# Antibody substitutions against a YadA-like membrane anchor

The target was a trimeric autotransporter adhesin YadA-like C-terminal membrane anchor domain-containing protein from Morganellaceae.

Target sequence: MHSAIDDSRKQAVSSGQQYTNARFTELEASMNGRFNSVEQQMNKNADRANAGIASVAAMANIPYTDNTRFSVGLGAGNYHNGNAVAFGGQLRMENNVNLRTSVSWNSEDSAVYGAGVAFGF

Starting antibody Fv, numbered sequentially along each chain: VH: EVQLVESGGGLVQPGRSLTLSCGASGFPFPSLEEHWVRQAPGKGLEWVSGIHIPLNKTGYADSVKGRFIISRDNAKNSLYLHMRSLTAEDTALYYCAKHVPTFERGPGGLDYWGQGTLVTVSS VL: QSVLTQPPSVSAAPGQKVAISCSGSTSIFKKNKLSWYQQFPGTAPKLLLYDYDKRPSGIPDRFSGSKSGTSATLGITGLQTGDEAVYFCSTSNILDPYVLFGGGTKLTVL

Structure prediction before any mutation:
């Protein structure tokens, strides 16, 4: 009687430990997978940000001409691992108004657009 | 209309030099990239040399490095390939190709190709 | 040593679809743009796709592209006898004049 009760109690504890350990292993694997996914997304976000900064640098360095009504230009930029090229146009209007529009493509998968106007006095 | 026209090909002896030209007309926007690509008879495409215009960088395939020089004349809107020390393995149809950006179309891929100029290197 | 590998030939019947693969090293596919060209005998190559899956103006939507790991795929649906040509993949970089071509794939429409 006592030996059978003790054996049953030991088996119940052992079965509970096996169940708990299996659940813990499953949770650990799930958590590691989620951490790896977050790290990959953080790196991709950093790459996109660097590429966006490179795009702005490329657009800012387009050397439009000063002495023509129309000009088109090209630019390039780099920031950390971000690379970009840019293409833009400038229109000098007779009333001392300059218009610009530009686009940049970078080492990530998005284009960056810009536009501006200047008034002379 | 838009045109790319290669010229300067011909029959030359091994060890000699040759200069290819590519004239461009009708393009409303500047190029991002300009390239020479060759194709031996019955073979695939082989990139030879190129210019990245915004950075003024040039590049060469290993098979031609040290022998070929790419150059550009902005005033004439012309691209050149100066070839020295030619061998039979340089026999090919040489294409001029370029990428011209638009507001919808970024870098990657060569939009415009000429008809090619044939270079034959033989005794 | 940078190599883009394509099958030498593929074939399919009219109206069917076909996929042409282009594979290379991780370093080629990590930072480079990939494009596809069509070449008929005796003519210059024509750009079909750029940046893996983007179609230039005038290319019908039955030409499509995809990327998976170190491989890119050109898909052609509704095959026509006029699609019989050699297809090349090519990689290039934004700030670098270097270009790499695959060996080409001859498509036969039977």
């Amino acid at each position: 009687m006592h030996s059978a009760i003790d054996d049953s109690r030991k088996q119940a504890v052992s079965s509970g430990q096996q169940y708990t350990n299996a659940r813990f292993t499953e949770l650990e694997a799930s958590m590691n997978g989620r951490f790896n996914s977050v790290e990959q997304q953080m790196n991709k976000n950093a790459d996109r940000a660097n590429a966006g900064i490179a795009s702005v640098a490329a657009m800012a360095n387009i050397p439009y001409t000063d002495n023509t009504r129309f000009s088109v230009g090209l630019g390039a930029g780099n920031y950390h691992n971000g690379n970009a090229v840019a293409f833009g146009g400038q229109l000098r209007m007779e009333n001392n108004v300059n218009l610009r529009t530009s686009v940049s493509w970078n080492s990530e998968d998005s284009a960056v657009y810009g536009a501006g106007v200047a008034f002379g006095f | 209309e838009v045109q790319l026209v290669e010229s300067g090909g011909g029959l030359v002896q091994p060890g000699r030099s040759l200069t290819l030209s590519c004239g461009a007309s009708g393009f409303p926007f500047p190029s991002l990239e300009e390239h020479w690509v060759r194709q031996a008879p019955g073979k695939g495409l082989e990139w030879v040399s190129g210019i990245h215009i915004p950075l003024n960088k040039t590049g060469y395939a290993d098979s031609v490095k040290g022998r070929f020089i790419i150059s550009r004349d902005n005033a004439k809107n012309s691209l050149y390939l100066h070839m020295r020390s030619l061998t039979a393995e340089d026999t090919a149809l040489y294409y001029c190709a370029k990428h011209v950006p638009t507001f919808e179309r970024g870098p990657g891929g060569l939009d415009y190709w000429g008809q090619g100029t044939l270079v034959t290197v033989s005794s | 040593q940078s190599v883009l590998t394509q099958p030498p030939s593929v074939s399919a019947a009219p109206g069917q679809k076909v996929a042409i693969s282009c594979s290379g090293s991780t370093s080629i596919f990590k930072k480079n743009k990939l494009s596809w060209y069509q070449q008929f005998p005796g003519t210059a190559p024509k750009l079909l796709l750029y940046d893996y899956d983007k179609r230039p103006s005038g290319i019908p939507d039955r030409f499509s592209g995809s990327k998976s790991g170190t491989s890119a795929t050109l898909g052609i649906t509704g095959l026509q006898t006029g699609d019989e040509a050699v297809y090349f993949c090519s990689t290039s970089n934004i700030l670098d004049p270097y270009v790499l071509f695959g060996g080409g794939t001859k498509l036969t429409v039977l």

All structures and binding effects described here came from computation, not measurement.

## Mutant 1

Carrying heavy-chain Phe29Ser/Thr58Glu/Pro101Arg, the antibody was predicted to be a far weaker binder than the starting design. Phe29 had rested against target Val72 and Phe87, and Pro101 against target Phe87 and Trp105, while Thr58 had made no lasting contact. The mutant could not be placed reliably. Polar side chains probably suited this hydrophobic patch poorly, though no single substitution could be blamed.

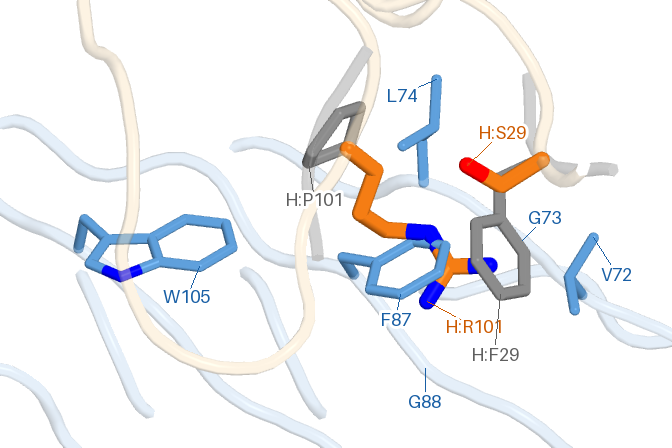
Heavy-chain Pro101Arg and Phe29Ser overlaid on the starting pose near target Val72, Phe87 and Trp105, with old side chains gray, new ones orange and target residues blue. The close-ups each come from a single predicted structure, whose polar contacts are dashed; only those that persist from model to model count as bonds in the text.

## Mutant 2

According to the prediction, the heavy-chain Leu32Asn mutant bound far worse than the starting design. This CDR-H1 leucine had lain against target Val85, and without it no convincing complex emerged. Asparagine is similar in size but polar, which suggested that the site needed a nonpolar surface.

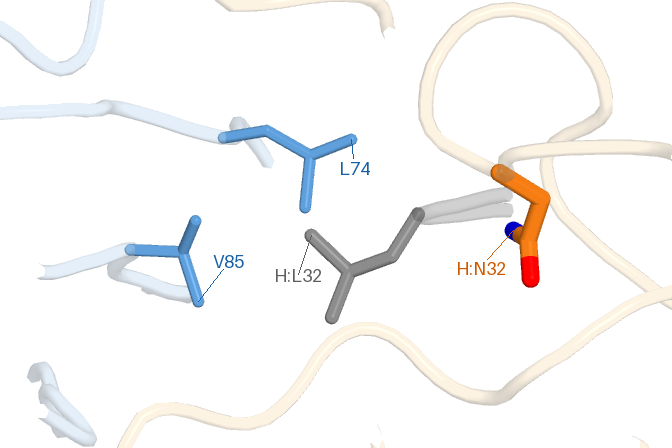
Heavy-chain Leu32Asn overlaid on the starting pose beside target Leu74 and Val85.

## Mutant 3

The sequence containing heavy-chain Phe29Tyr/Ser31Thr and light-chain Ile94Asn was computed to bind far more loosely than the starting design, with no dependable orientation. Heavy-chain Ser31 had only grazed target Leu74, whereas light-chain Ile94 had sat against target Ala84, Val85 and Asn106. An amide there, or a tyrosine hydroxyl beside target Val72 and Phe87, may have been costly to bury.

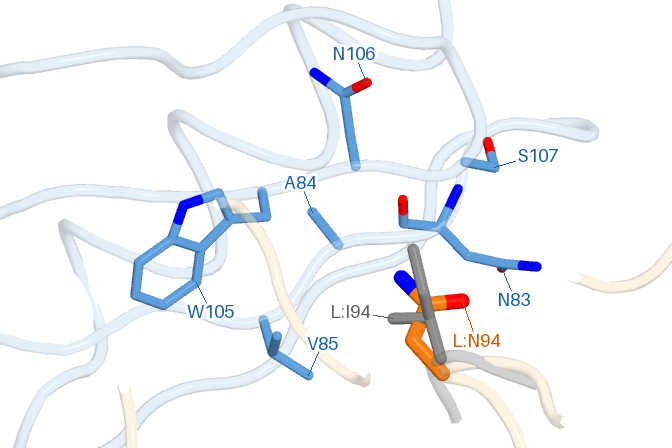
Light-chain Ile94Asn overlaid on the starting pose near target Ala84, Val85 and Asn106.

## Mutant 4

Our calculations indicated that light-chain Ile94Leu favored complex formation relative to the starting design, and this mutant became the current lead. The CDR-L3 leucine retained target Val85 and Asn106, gave up Ala84 and reached Asn83 and Ser107. Light-chain Lys33 also gained a hydrogen bond to the target Asn106 backbone. Moving the side-chain branch outward apparently improved the fit while preserving hydrophobicity.

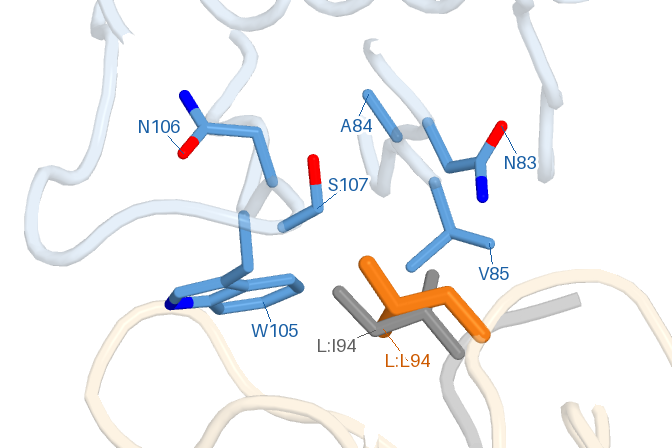
Light-chain Ile94Leu among target Asn83, Val85, Asn106 and Ser107.

## Mutant 5

With heavy-chain Leu55Ser/Gly106Leu, the antibody was expected to be a much weaker binder than the current lead. Leu55 in CDR-H2 had covered target Ala76, and Gly106 in CDR-H3 had brushed target Trp105. Without a trustworthy model of the complex, lost hydrophobic contact and an altered loop were both plausible causes.

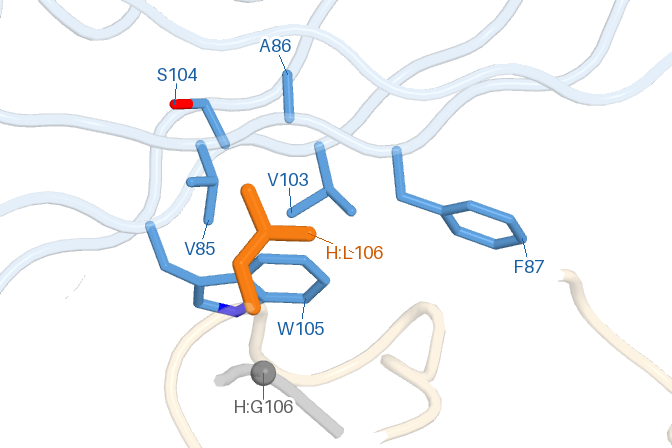
Heavy-chain Gly106Leu superposed on the earlier pose near target Val103 and Trp105.

## Mutant 6

The prediction had the mutant with heavy-chain Leu32Ile and light-chain Lys31Arg binding far worse than the current lead, and left its placement uncertain. In the lead, Leu32 met target Leu74 and Val85, while Lys31 had no stable partner. Leucine's shape may therefore have mattered too, although an effect of the arginine could not be excluded.

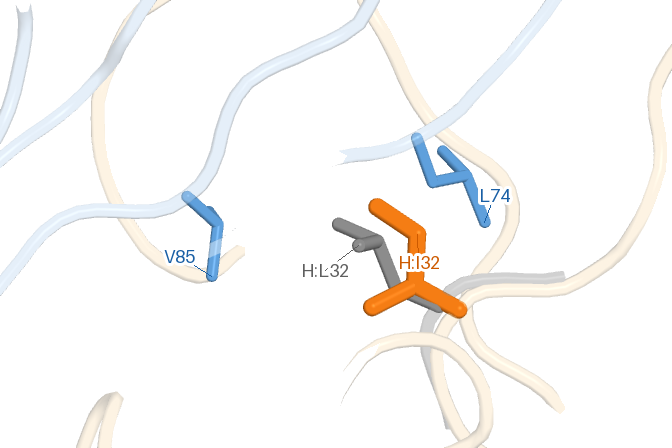
Heavy-chain Leu32Ile superposed on the earlier pose beside target Leu74 and Val85.

## Mutant 7

The sequence containing heavy-chain Leu32Gly/Phe103His was modelled as binding much more loosely than the current lead. The Phe103 ring had spanned target Phe87 and Gly88 on one strand and Thr101, Ser102 and Val103 on another. No credible complex formed, probably because deleting the leucine side chain and installing a smaller, polar ring removed too much hydrophobic surface.

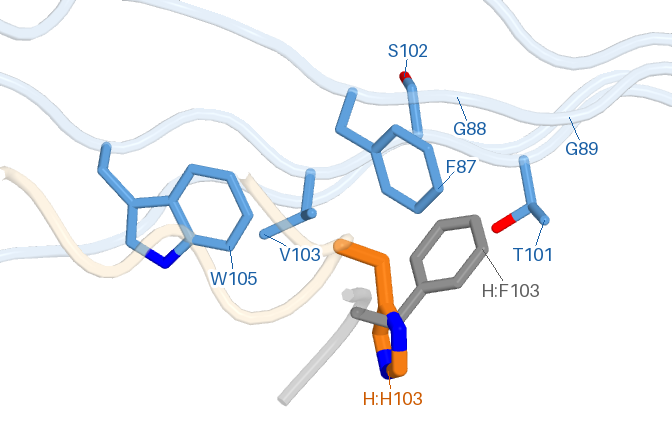
Heavy-chain Phe103His laid onto the earlier pose near target Phe87, Thr101 and Val103.

## Mutant 8

Our calculations indicated that heavy-chain Phe29Ile with light-chain Lys31His strongly disfavored complex formation compared with the current lead. The binding geometry was unresolved. Since Lys31 had made no persistent contact, the likelier cause was replacing the flat ring against target Val72 and Phe87 with a branched side chain.

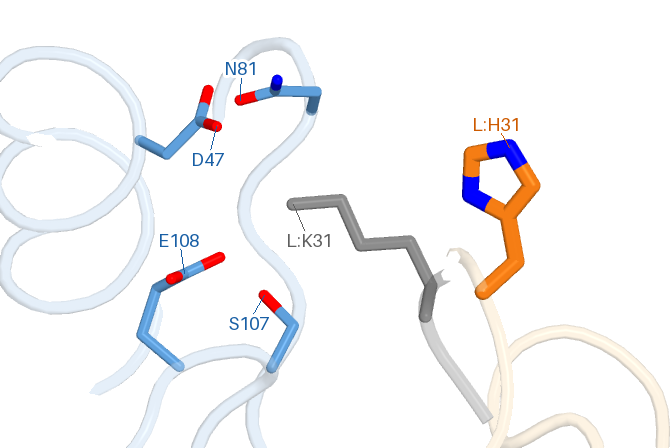
Light-chain Lys31His laid onto the earlier pose with target Asn81, Ser107 and Glu108.

## Mutant 9

Carrying heavy-chain Pro101Val/Arg105Trp/Gly106Leu, the antibody was predicted to be a weaker binder than the current lead. The valine kept target Phe87 but traded target Trp105 for Leu74. The other two positions lost their faint contact with target Trp105 and found no steady replacement.

The antibody also shifted. Heavy-chain Pro30 reached target Phe87 and heavy-chain Leu55 reached target Val85, while heavy-chain Leu32 and Pro107 left target Leu74 and Val85, respectively. Light-chain Lys33 exchanged its hydrogen bond for a salt bridge to target Asp109, but the gains seemingly fell short of the losses.

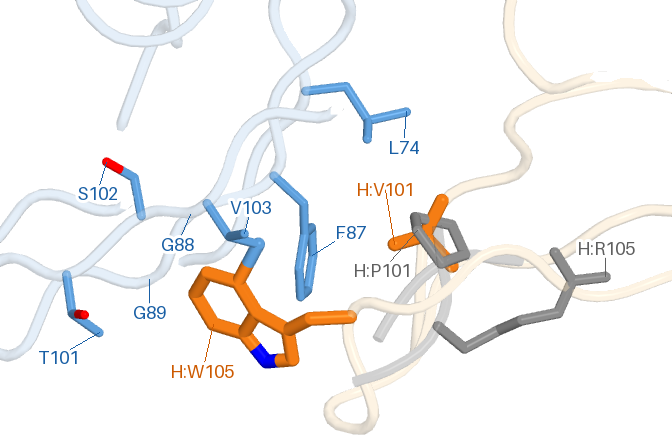
Heavy-chain Pro101Val and Arg105Trp with target Leu74, Phe87 and Val103.

## Mutant 10

According to the prediction, the heavy-chain Arg105Leu/Gly106Phe mutant bound far worse than the current lead and lacked a well-defined pose. Both original residues had merely skimmed target Trp105, so lost contacts did not explain the drop. Bulky hydrophobic groups may have reshaped CDR-H3.

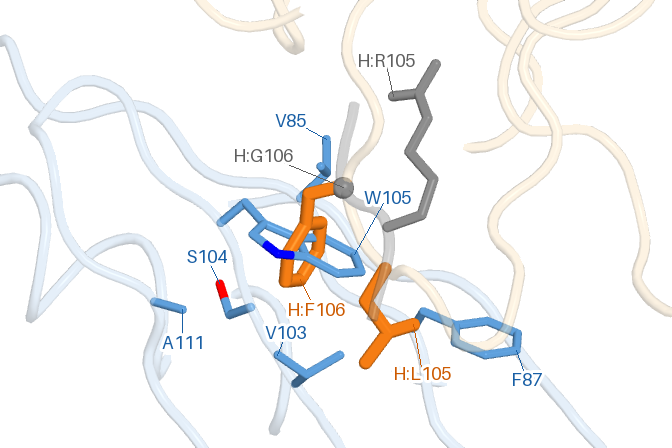
Heavy-chain Arg105Leu/Gly106Phe overlaid on the earlier pose near target Phe87, Val103 and Trp105.

## Mutant 11

The sequence containing heavy-chain His52Arg and light-chain Leu95Ile was computed to bind far more loosely than the current lead. His52 had lightly touched target Ala76 and Val85, and Leu95 had leaned on target Asn83. No reliable structure resulted, but a long, charged arginine beside nonpolar residues could have been responsible, as could the changed branching in CDR-L3.

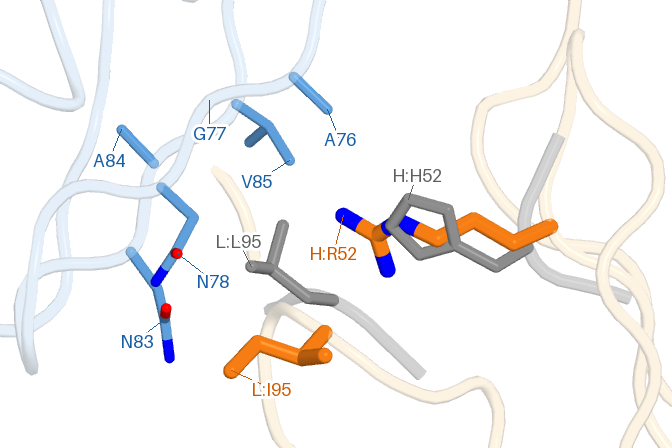
Light-chain Leu95Ile and heavy-chain His52Arg superposed on the earlier pose near target Ala76, Asn83 and Val85.

## Mutant 12

In our calculations, heavy-chain Glu33Gln/Pro101Leu with light-chain Leu95Phe favored complex formation over the current lead, and all three substitutions were carried forward. Heavy-chain Leu101 kept target Trp105 and exchanged Phe87 for Leu74 and Val85. Light-chain Phe95 held target Asn83 and spread across Ala84, Val85, Asn106 and Ser107. Heavy-chain position 33 had no steady contact before or after.

As in mutant 9, light-chain Lys33 swapped its hydrogen bond for the salt bridge to target Asp109, and heavy-chain Leu32 and Pro107 released target Leu74 and Val85. Those shared changes thus could not alone explain the gain. Fuller coverage by the larger side chains was a likelier reason, though neither was tested separately.

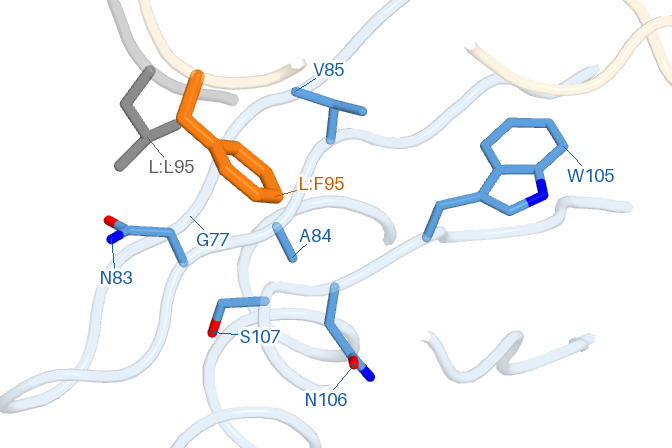
Light-chain Leu95Phe among target Asn83, Ala84, Val85, Asn106 and Ser107.

## Mutant 13

Carrying heavy-chain Leu32Lys, the antibody was expected to be a far weaker binder than the current lead, and it could not be positioned with confidence. Leu32 had still contacted target Val85, which offered nothing to compensate a buried charge. The result echoed the asparagine substitution.

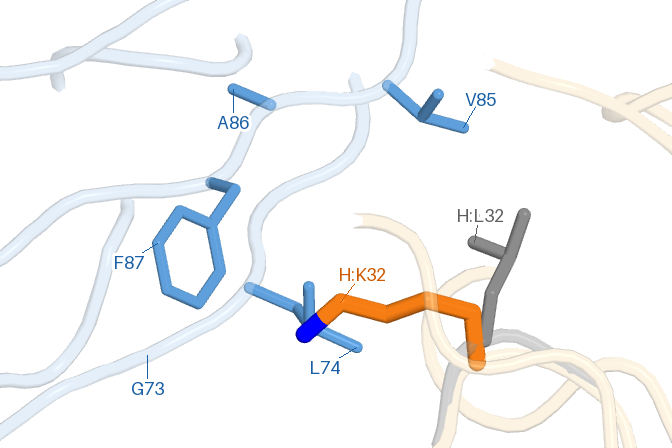
Heavy-chain Leu32Lys laid onto the earlier pose near target Leu74, Val85 and Phe87.

## Mutant 14

According to the prediction, the heavy-chain Pro28Thr/Gly106Glu mutant bound better than the current lead, which it replaced. The contacts did not explain why: position 28 never engaged the target steadily, and the glutamate, like the glycine, only grazed target Trp105. The result did suggest that glycine itself was dispensable at heavy-chain 106.

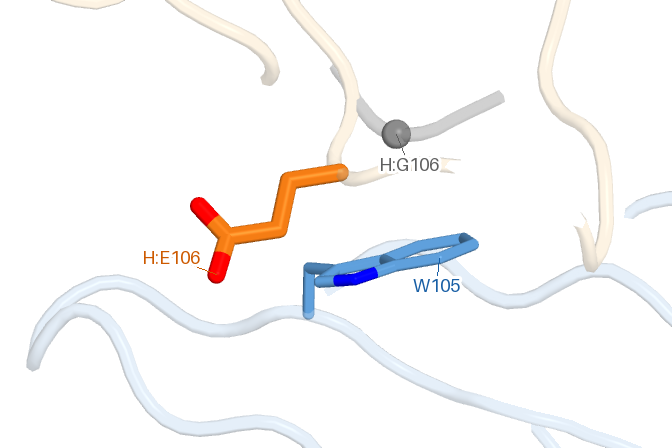
Heavy-chain Gly106Glu beside target Trp105.

## The final design and the target's preferences

Mutant 14 was the best overall, combining heavy-chain Pro28Thr/Glu33Gln/Pro101Leu/Gly106Glu with light-chain Ile94Leu/Leu95Phe. It was predicted to bind far better than the starting design, with moderate confidence in the modelled interface.

Final sequence: VH: EVQLVESGGGLVQPGRSLTLSCGASGFTFPSLQEHWVRQAPGKGLEWVSGIHIPLNKTGYADSVKGRFIISRDNAKNSLYLHMRSLTAEDTALYYCAKHVLTFEREPGGLDYWGQGTLVTVSS VL: QSVLTQPPSVSAAPGQKVAISCSGSTSIFKKNKLSWYQQFPGTAPKLLLYDYDKRPSGIPDRFSGSKSGTSATLGITGLQTGDEAVYFCSTSNLFDPYVLFGGGTKLTVL

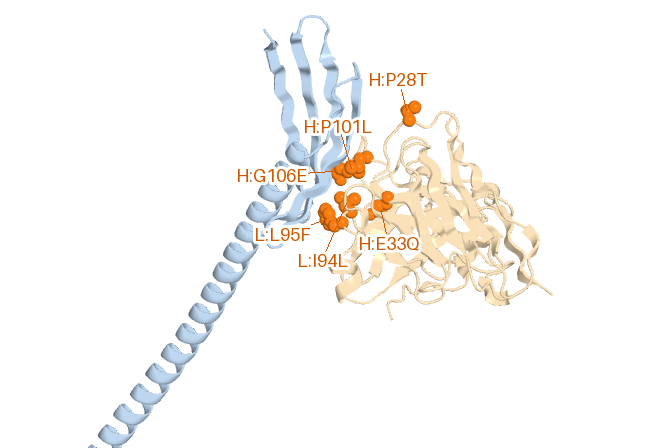
The whole final complex, with the target pale blue, the antibody pale orange and side chains that differ from the start as orange spheres.

The predictions favored hydrophobic coverage of the target strands around Leu74, Val85, Phe87 and Trp105. In the final model, heavy-chain Leu101 touched all of these, supported by heavy-chain Leu32, Leu55, the Phe103 ring and prolines 30, 54 and 107. On the light chain, the favored combination was Leu94 on target Val85, an aromatic Phe95 spanning target Asn83 and Asn106, and a positive Lys33 opposite target Asp109.

The clearest thing to avoid was a polar or charged residue at heavy-chain 32. Replacing heavy-chain Phe29, His52, Leu55 or Phe103, or putting bulky hydrophobic residues at heavy-chain 105 and 106, was also disfavored, although these changes were tested only in combinations, and Phe29 was not among the final contacts. Overall, the predictions favored well-fitted nonpolar side chains against the strands and polar ones at the fringe of CDR-H3.